# Side-chain replacements in a minibinder for a rubrerythrin domain

The target was a rubrerythrin diiron-binding domain-containing protein from Chloroflexi bacterium RBG_16_50_9.

Target sequence: MGSNIKALATELDAIQTAMDMENKTYDFYKGQGGNATYDAERGFYETLAAEEREHHLVLLDYYEYLKDPAGWFVRKEHPSLDGG

Starting binder: SEEIEEYLAELARLDRLERRESRDMDKRIRAVRKLLQKIIAKASPEEAERIFEAFKTYVAFQYQKLYFVLEVLRAKKEELEEEIEELERRRRQ

Co-folded model of the target and the binder:
């Protein structure tokens, strides 16, 4: 493993930081939805929570991909990651 | 050398991650904004104001998250670039 690649460790740290934030914001949206005055307000917060959860799962898949030795173009396994 | 090539490959991977995360954030915000517009069209003024505040909070969180990720990656890219320069200087001796 050439030079204990710091770029990979940094990439994993960046992904972990984003996932940690998503856990906190997910809890925030769920709490706000539970305290919402209006049904539409509650529904919107639930959508925001689901959005954070969905992105969290995408980042987790990417995190696990980075830990596997693989080429950087594994599009067939994660087509939604390349959908941009 | 093989070390330099590995560092250059990692720089390219970091650049790709930065661009992907930025594009993904933009797509997610647009999707949520589209939903927001549908909800607000049927909402009372007070209801709409609360929902719009929730959307602004969501957007702020998305930018804050992206900012932290990009700052970590930028700092690391600078370190890799310095390592490459040092290795190149050693090879010229």
């Amino acid at each position: 493993m050439g030079s204990n690649i710091k770029a990979l460790a940094t990439e994993l740290d960046a992904i972990q930081t984003a996932m940690d934030m998503e856990n906190k914001t997910y809890d925030f949206y769920k709490g706000q939805g539970g305290n919402a005055t209006y049904d539409a307000e509650r529904g919107f917060y639930e959508t925001l929570a689901a959005e954070e959860r969905e992105h969290h799962l995408v980042l987790l898949d990417y995190y696990e991909y980075l830990k596997d030795p693989a080429g950087w173009f594994v599009r067939k396994e994660h087509p939604s990651l390349d959908g941009g | 050398s093989e070390e330099i090539e590995e560092y250059l490959a990692e720089l390219a991977r970091l650049d790709r991650l930065e661009r992907r995360e930025s594009r993904d954030m933009d797509k997610r915000i647009r999707a949520v904004r589209k939903l927001l517009q549908k909800i607000i069209a049927k909402a009372s003024p007070e209801e709409a104001e609360r929902i719009f505040e929730a959307f602004k909070t969501y957007v702020a969180f998305q930018y804050q998250k992206l900012y932290f990720v990009l700052e970590v990656l930028r700092a690391k890219k600078e370190e890799l670039e310095e390592e490459i320069e040092e290795l190149e200087r050693r090879r010229r001796q």

Nothing here was measured: every structure and every effect on binding is a computed prediction.

## The middle of the interface and its flanks

We began with Tyr58→Arg, in the binder's second helix. The tyrosine rested against the target's Tyr29 and Leu48 and hydrogen-bonded to its Glu51. The replacement seemed to diminish predicted affinity sharply, so the starting design remained the template, the best design so far. No reliable pose emerged. Arginine might have paired with the glutamate, but probably could not substitute for the ring's packing.

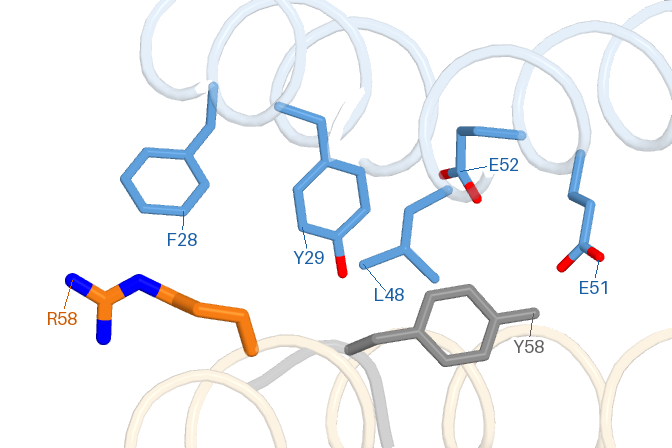
Tyr58→Arg near the target's Tyr29, Leu48 and Glu51, with the old side chain gray, the new one orange and target residues blue. Each close-up shows one of several predicted models, with close polar atoms joined by dashes; the description keeps to bonds found in a majority of the models.

Next came Leu36→Asn + Arg50→His. The leucine touched the target's Phe44, while the arginine lay against its Tyr38 and formed a salt bridge with its Glu41. The modelled complex held about as tightly as the template's, and the pair was not kept. Both new residues preserved the packing, and the lost salt bridge was apparently dispensable.

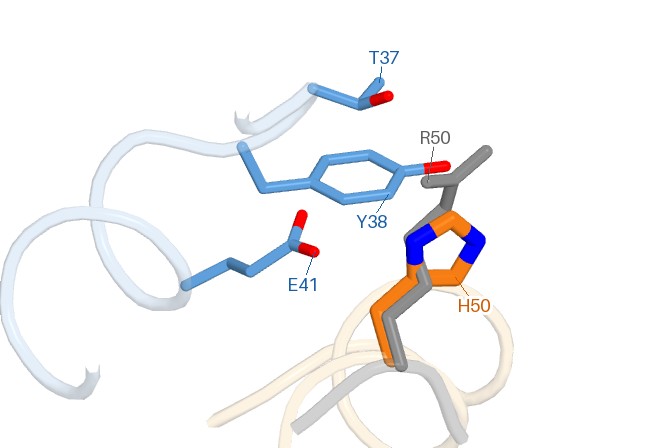
Arg50→His beside the target's Thr37, Tyr38 and Glu41.

Phe61→Leu changed a ring that sat on the target's Thr25, Phe28 and Tyr29. Predicted binding afterwards was far weaker, and the template stayed. Leucine reached the same residues, so the contacts alone did not explain the drop. Perhaps this aromatic patch needed a broad, flat partner.

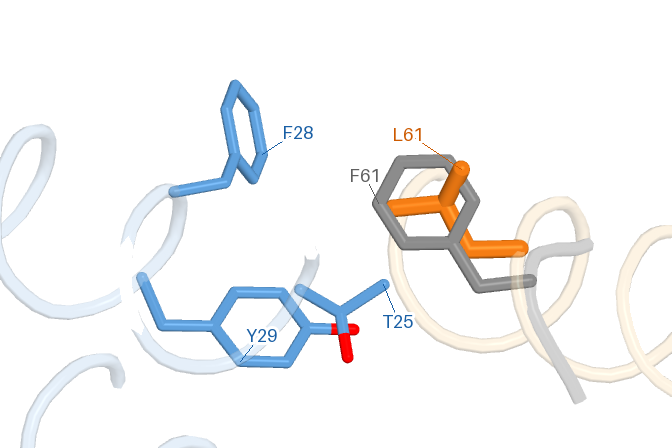
Phe61→Leu against the target's Thr25, Phe28 and Tyr29.

Now to Lys65→Tyr. The lysine ran along the target's Ala18 and Met21 and made salt bridges with its Glu22 and Glu52. On a quick computed pass, this seemed to hurt binding badly, and it was dropped. The variant had no dependable pose, plausibly because a bulky, neutral ring could not satisfy the glutamates.

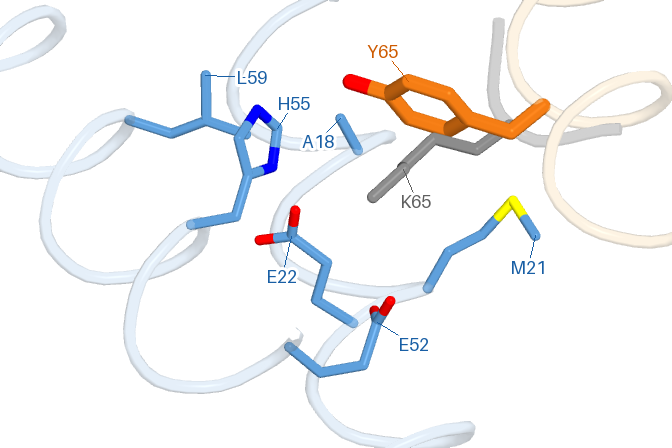
Lys65→Tyr, laid onto the earlier pose, near the target's Ala18, Met21, Glu22 and Glu52.

Glu6→Asp + Lys27→Ala altered first-helix residues with no steady hold on the target. The pair appeared to diminish predicted affinity and was set aside. Neither new residue made a lasting contact either, leaving the loss unexplained.

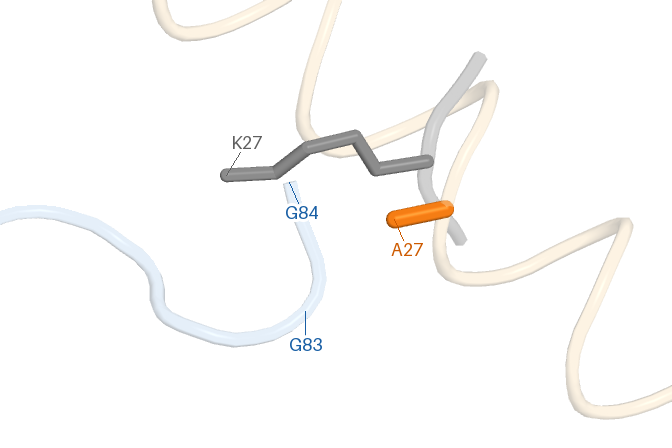
Lys27→Ala with the target's Gly83 and Gly84.

Lys65→Gln returned to the lysine between the target's Glu22 and Glu52. This complex was predicted to bind much less tightly than the template's, and was discarded. Glutamine still touched Glu22, but the salt bridges and the packing on Ala18 and Met21 disappeared. Taken with the tyrosine result, that suggested a need for positive charge on a long, slender stem.

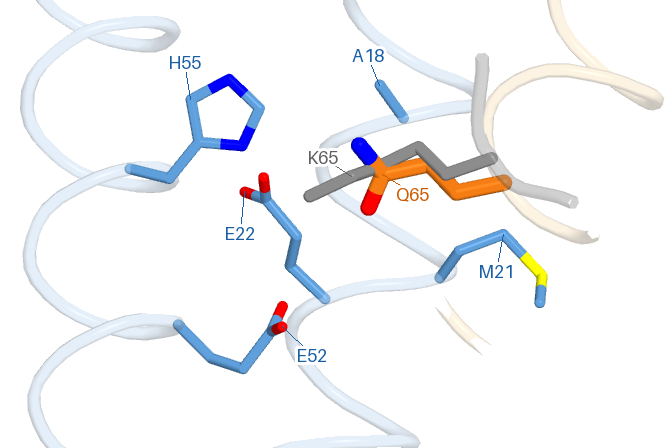
Lys65→Gln among the target's Ala18, Met21, Glu22 and Glu52.

## Around the target's Phe44 and Leu48

Consider Arg50→Phe + Ala54→Phe. The arginine met the target's Tyr38 and Glu41, and the alanine nestled against its Phe44 and Tyr45. Computed binding became far weaker, with no trustworthy pose, so the template stood. Since the binder had tolerated histidine at position 50, crowding at 54 was a reasonable suspect, though this round could not separate them.

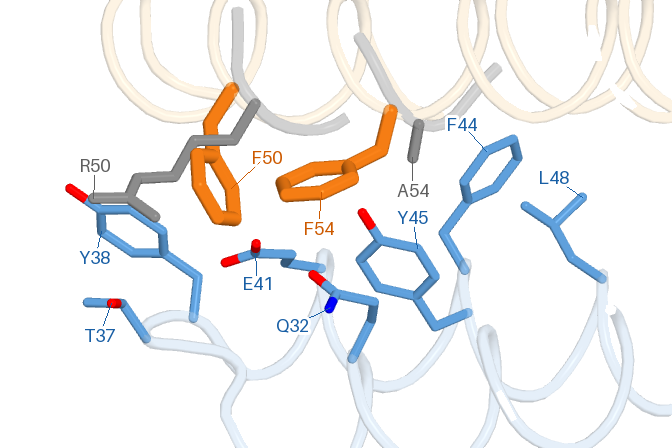
Arg50→Phe + Ala54→Phe, laid onto the earlier pose, near the target's Tyr38, Glu41, Phe44 and Tyr45.

Val32→Tyr + Ala54→Val enlarged that alanine again, along with a first-helix valine touching the target's Phe44 and Leu48. In the prediction, the pair seemed to hurt binding severely and was rejected. The tyrosine hydrogen-bonded to the target's Glu51 and the new valine met its Tyr29 and Tyr45, but neither held Phe44. The pose shifted, and the binder's Arg13 lost its salt bridge to the target's Glu11. Extra bulk at either site may have displaced the helices.

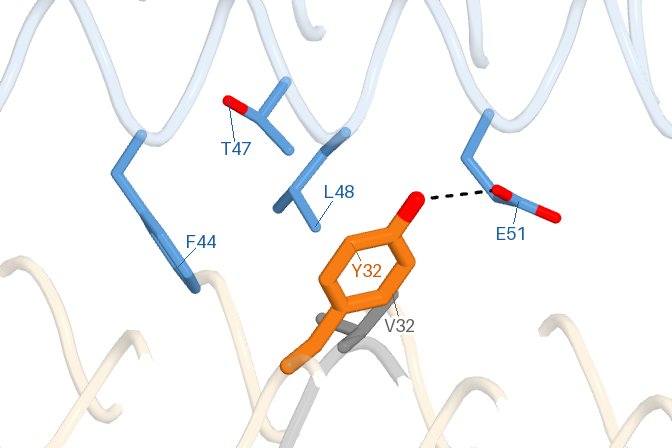
Val32→Tyr beside the target's Phe44, Thr47, Leu48 and Glu51.

Ile51→His changed a side chain packed against the target's Ala40, Glu41 and Phe44. It seemed to cut modelled affinity steeply and went no further. Histidine found a hydrogen bond to the target's Tyr45, but left Ala40 and Phe44 as the binder shifted. That polar bond was probably poor payment for lost hydrophobic packing.

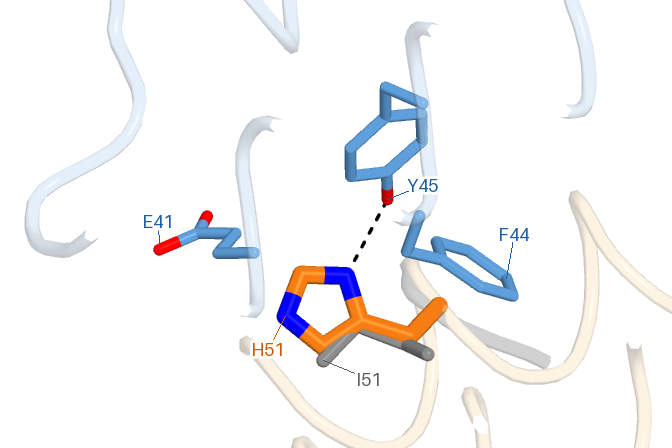
Ile51→His near the target's Glu41, Phe44 and Tyr45, with the old binder laid onto the new pose.

Tyr58→Val revisited the ring that touched the target's Tyr29, Leu48 and Glu51. The complex was expected to be far looser than the template's, which we retained. As with arginine, no convincing pose appeared. Hydrophobicity alone was apparently insufficient without tyrosine's reach and hydroxyl.

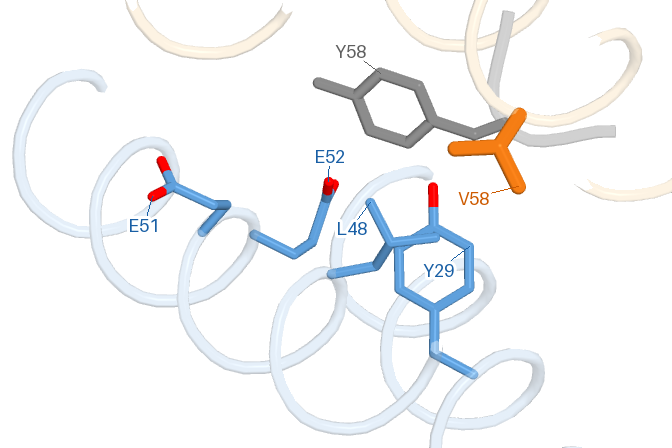
Tyr58→Val near the target's Tyr29, Leu48, Glu51 and Glu52.

## Along the target's first helix

Lys76→Glu reversed a charge that lay against the target's Ala7 and Thr10. Predicted binding was stronger, and this variant became the template. The glutamate packed on the target's Lys6 and Thr10, while farther away the binder's Arg28 gained a salt bridge to the target's Glu52. A negative charge probably suited the neighbourhood of Lys6, although the new residue formed no salt bridge itself.

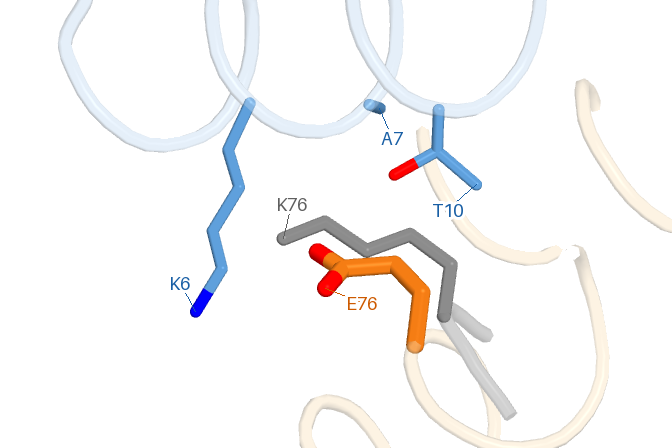
Lys76→Glu beside the target's Lys6, Ala7 and Thr10.

Then came Glu10→Gly + Val72→Ile. In the new template, the glutamate touched the target's Ser3, Asn4 and Ala7, and the valine its Asp13 and Ala14. By computation, the pair seemed to help binding, and both were carried forward. Glycine only grazed the target, isoleucine covered its Ala14 and Thr17, and the binder's Leu14 settled onto its Ala7 and Thr10. Either trimming the glutamate or adding hydrophobic surface could have improved the fit.

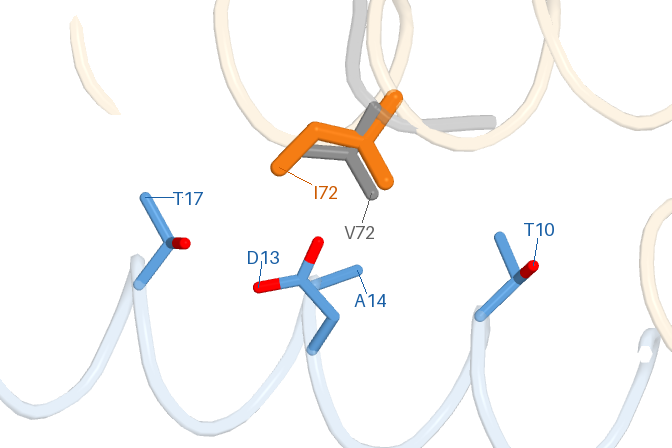
Val72→Ile near the target's Thr10, Asp13, Ala14 and Thr17.

## Across the core and the rim

Ile51→Leu + Tyr63→Arg combined the residue on the target's Ala40, Glu41 and Phe44 with one lacking any steady contact. The pair seemed to leave predicted affinity intact and was not adopted. Arginine stayed unengaged, and leucine kept hold of Ala40 and Phe44, presumably supplying the nonpolar packing that histidine had lacked.

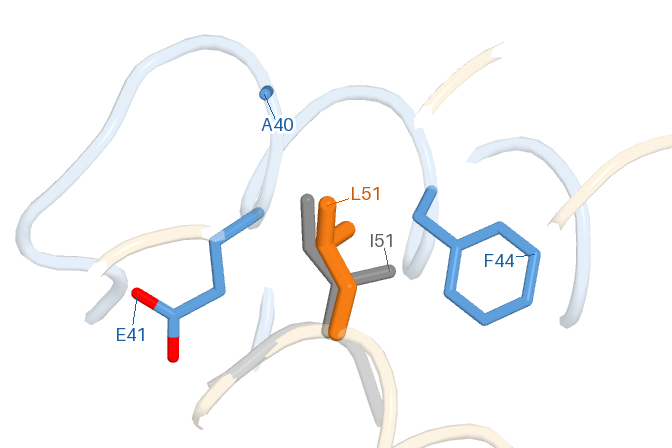
Ile51→Leu against the target's Ala40, Glu41 and Phe44.

With Gln62→Phe + Glu79→Lys, we came to a glutamine hydrogen-bonded to the target's Glu52 and a glutamate salt-bridged to its Lys6. The computed complex was much less tight than the template's, so both were discarded. Neither new residue engaged the target, and the binder's Tyr58 lost its hydrogen bond to the target's Glu51. Disrupted polar pairing at either site could have been responsible.

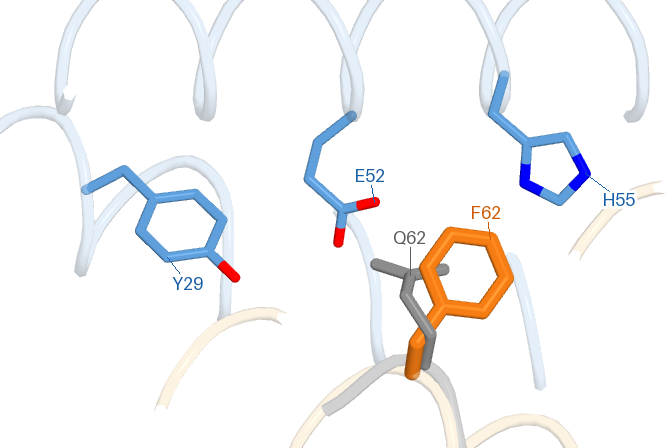
Gln62→Phe near the target's Tyr29, Glu52 and His55.

In Leu14→Ile + Val32→Arg, the leucine had rested on the target's Ala7 and Thr10, and the valine on its Phe44 and Glu51. Modelled binding was weaker, and the template held. Isoleucine hardly reached the target. The arginine left Phe44 and formed a salt bridge with Glu51, while the binder's Arg28 lost its own with the target's Glu52. The new charge pair apparently did not offset these losses.

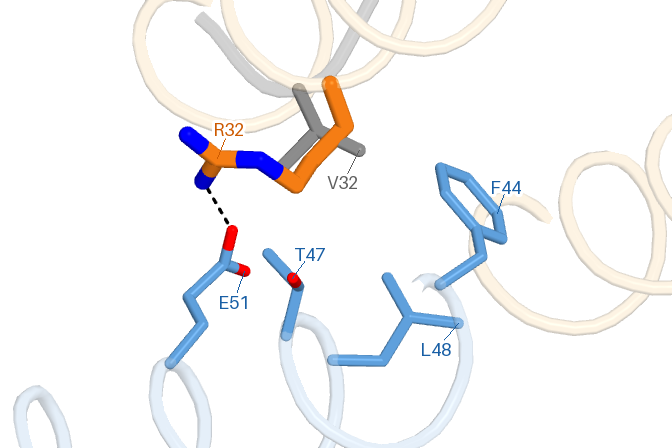
Val32→Arg beside the target's Phe44, Thr47, Leu48 and Glu51.

Next was Glu6→Asp + Leu17→Ala. By now the glutamate's backbone hydrogen-bonded to the target's Ser3, and the leucine touched its Glu11. The prediction looked binding-neutral, so neither was kept. Aspartate bonded to the backbone of the target's Ser3 and Asn4, alanine still met Glu11, and the binder's Arg20 gained a salt bridge there. This rim seemed able to rearrange at little cost.

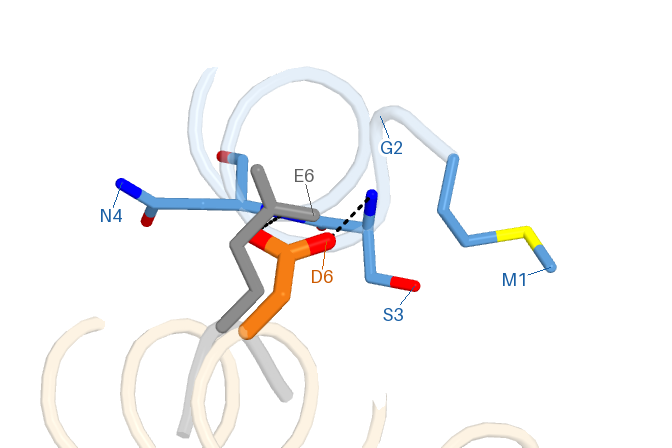
Glu6→Asp beside the target's Met1, Gly2, Ser3 and Asn4.

Glu6→Asp + Arg50→His paired that replacement near the target's Ser3 with one at the arginine contacting its Thr37, Tyr38 and Glu41. Expected affinity seemed unchanged, as was the template. Aspartate added hydrogen bonding to Ser3, while histidine kept the packing but lost the Thr37 hydrogen bond and Glu41 salt bridge. Again, those polar links looked optional.

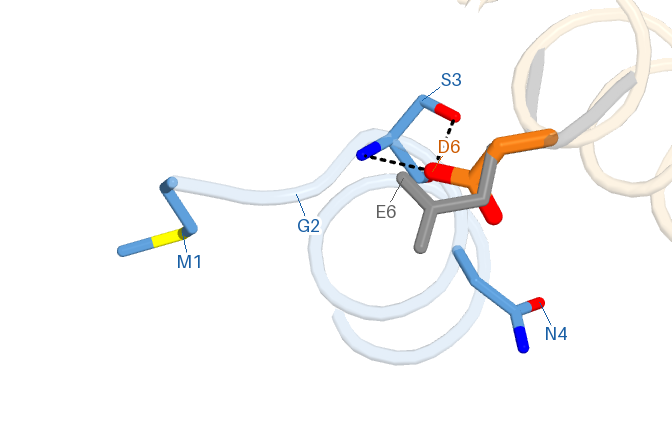
Glu6→Asp near the target's Gly2, Ser3 and Asn4.

Ala54→Lys changed, on its own, the small residue against the target's Phe44 and Tyr45. The complex was predicted to bind far less tightly than the template's and was rejected. Lysine touched Tyr45 but lost Phe44. Together with the phenylalanine and valine variants, this pointed to a site with little spare room.

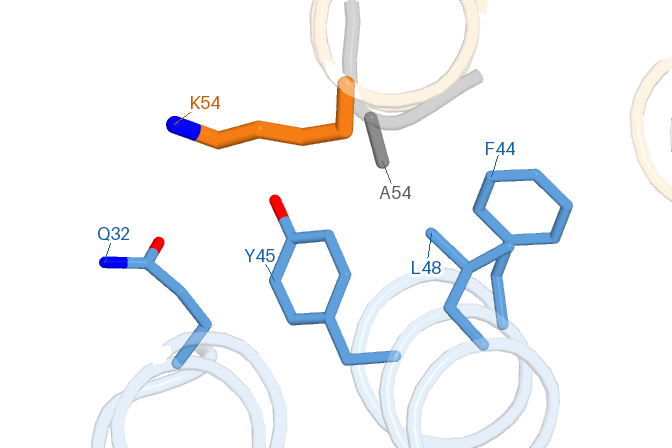
Ala54→Lys among the target's Gln32, Phe44, Tyr45 and Leu48.

Glu21→Phe + Leu36→Lys altered a glutamate that brushed the target's His55 and Leu59, and the leucine on its Phe44. Predicted binding was about the same, and the template stayed. Phenylalanine packed on the target's Ile15, Ala18 and Leu59, and lysine still met Phe44. The added packing brought no net gain, though opposing effects may have cancelled.

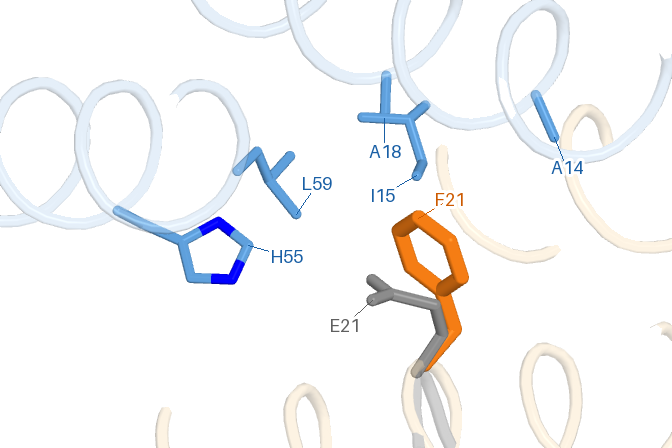
Glu21→Phe near the target's Ile15, Ala18, His55 and Leu59.

## The interface as a whole

The best design carried Glu10→Gly + Val72→Ile + Lys76→Glu. It had a confidently modelled interface and was predicted to bind far better than the start.

Final binder: SEEIEEYLAGLARLDRLERRESRDMDKRIRAVRKLLQKIIAKASPEEAERIFEAFKTYVAFQYQKLYFVLEILRAEKEELEEEIEELERRRRQ

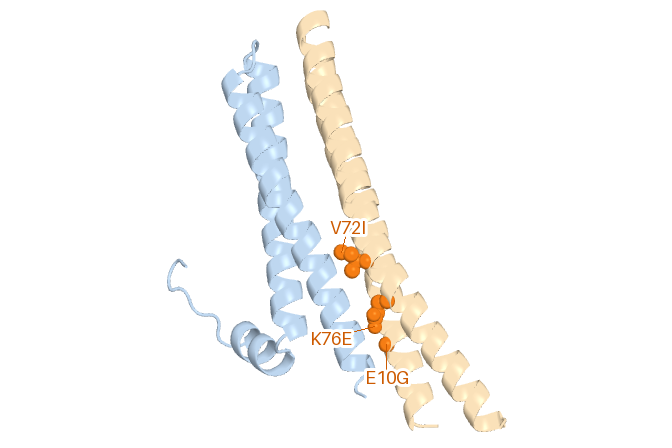
The final complex, with the target pale blue, the binder pale orange and side chains that differ from the start as orange spheres.

So what did this target want? The predictions favored a core on the binder's second helix: Tyr58 packing and hydrogen-bonding at the target's Tyr29, Leu48 and Glu51, an aromatic Phe61 over its Phe28 patch, and a positive Lys65 between its Glu22 and Glu52. Against the target's Phe44, they favored a small Ala54 and an aliphatic residue at binder position 51.

Near the target's Lys6, they favored glutamate at binder position 76. Gly10 and Ile72 earned their place only as a pair, and the case for keeping the binder's Leu14, Val32, Gln62 and Glu79 likewise rested on combined replacements. Binder positions 36 and 50 were more forgiving. The changes to avoid, by these predictions, were shrinking the core aromatics, neutralizing Lys65, enlarging Ala54 and trading packing on the target's Phe44 for a new polar bond.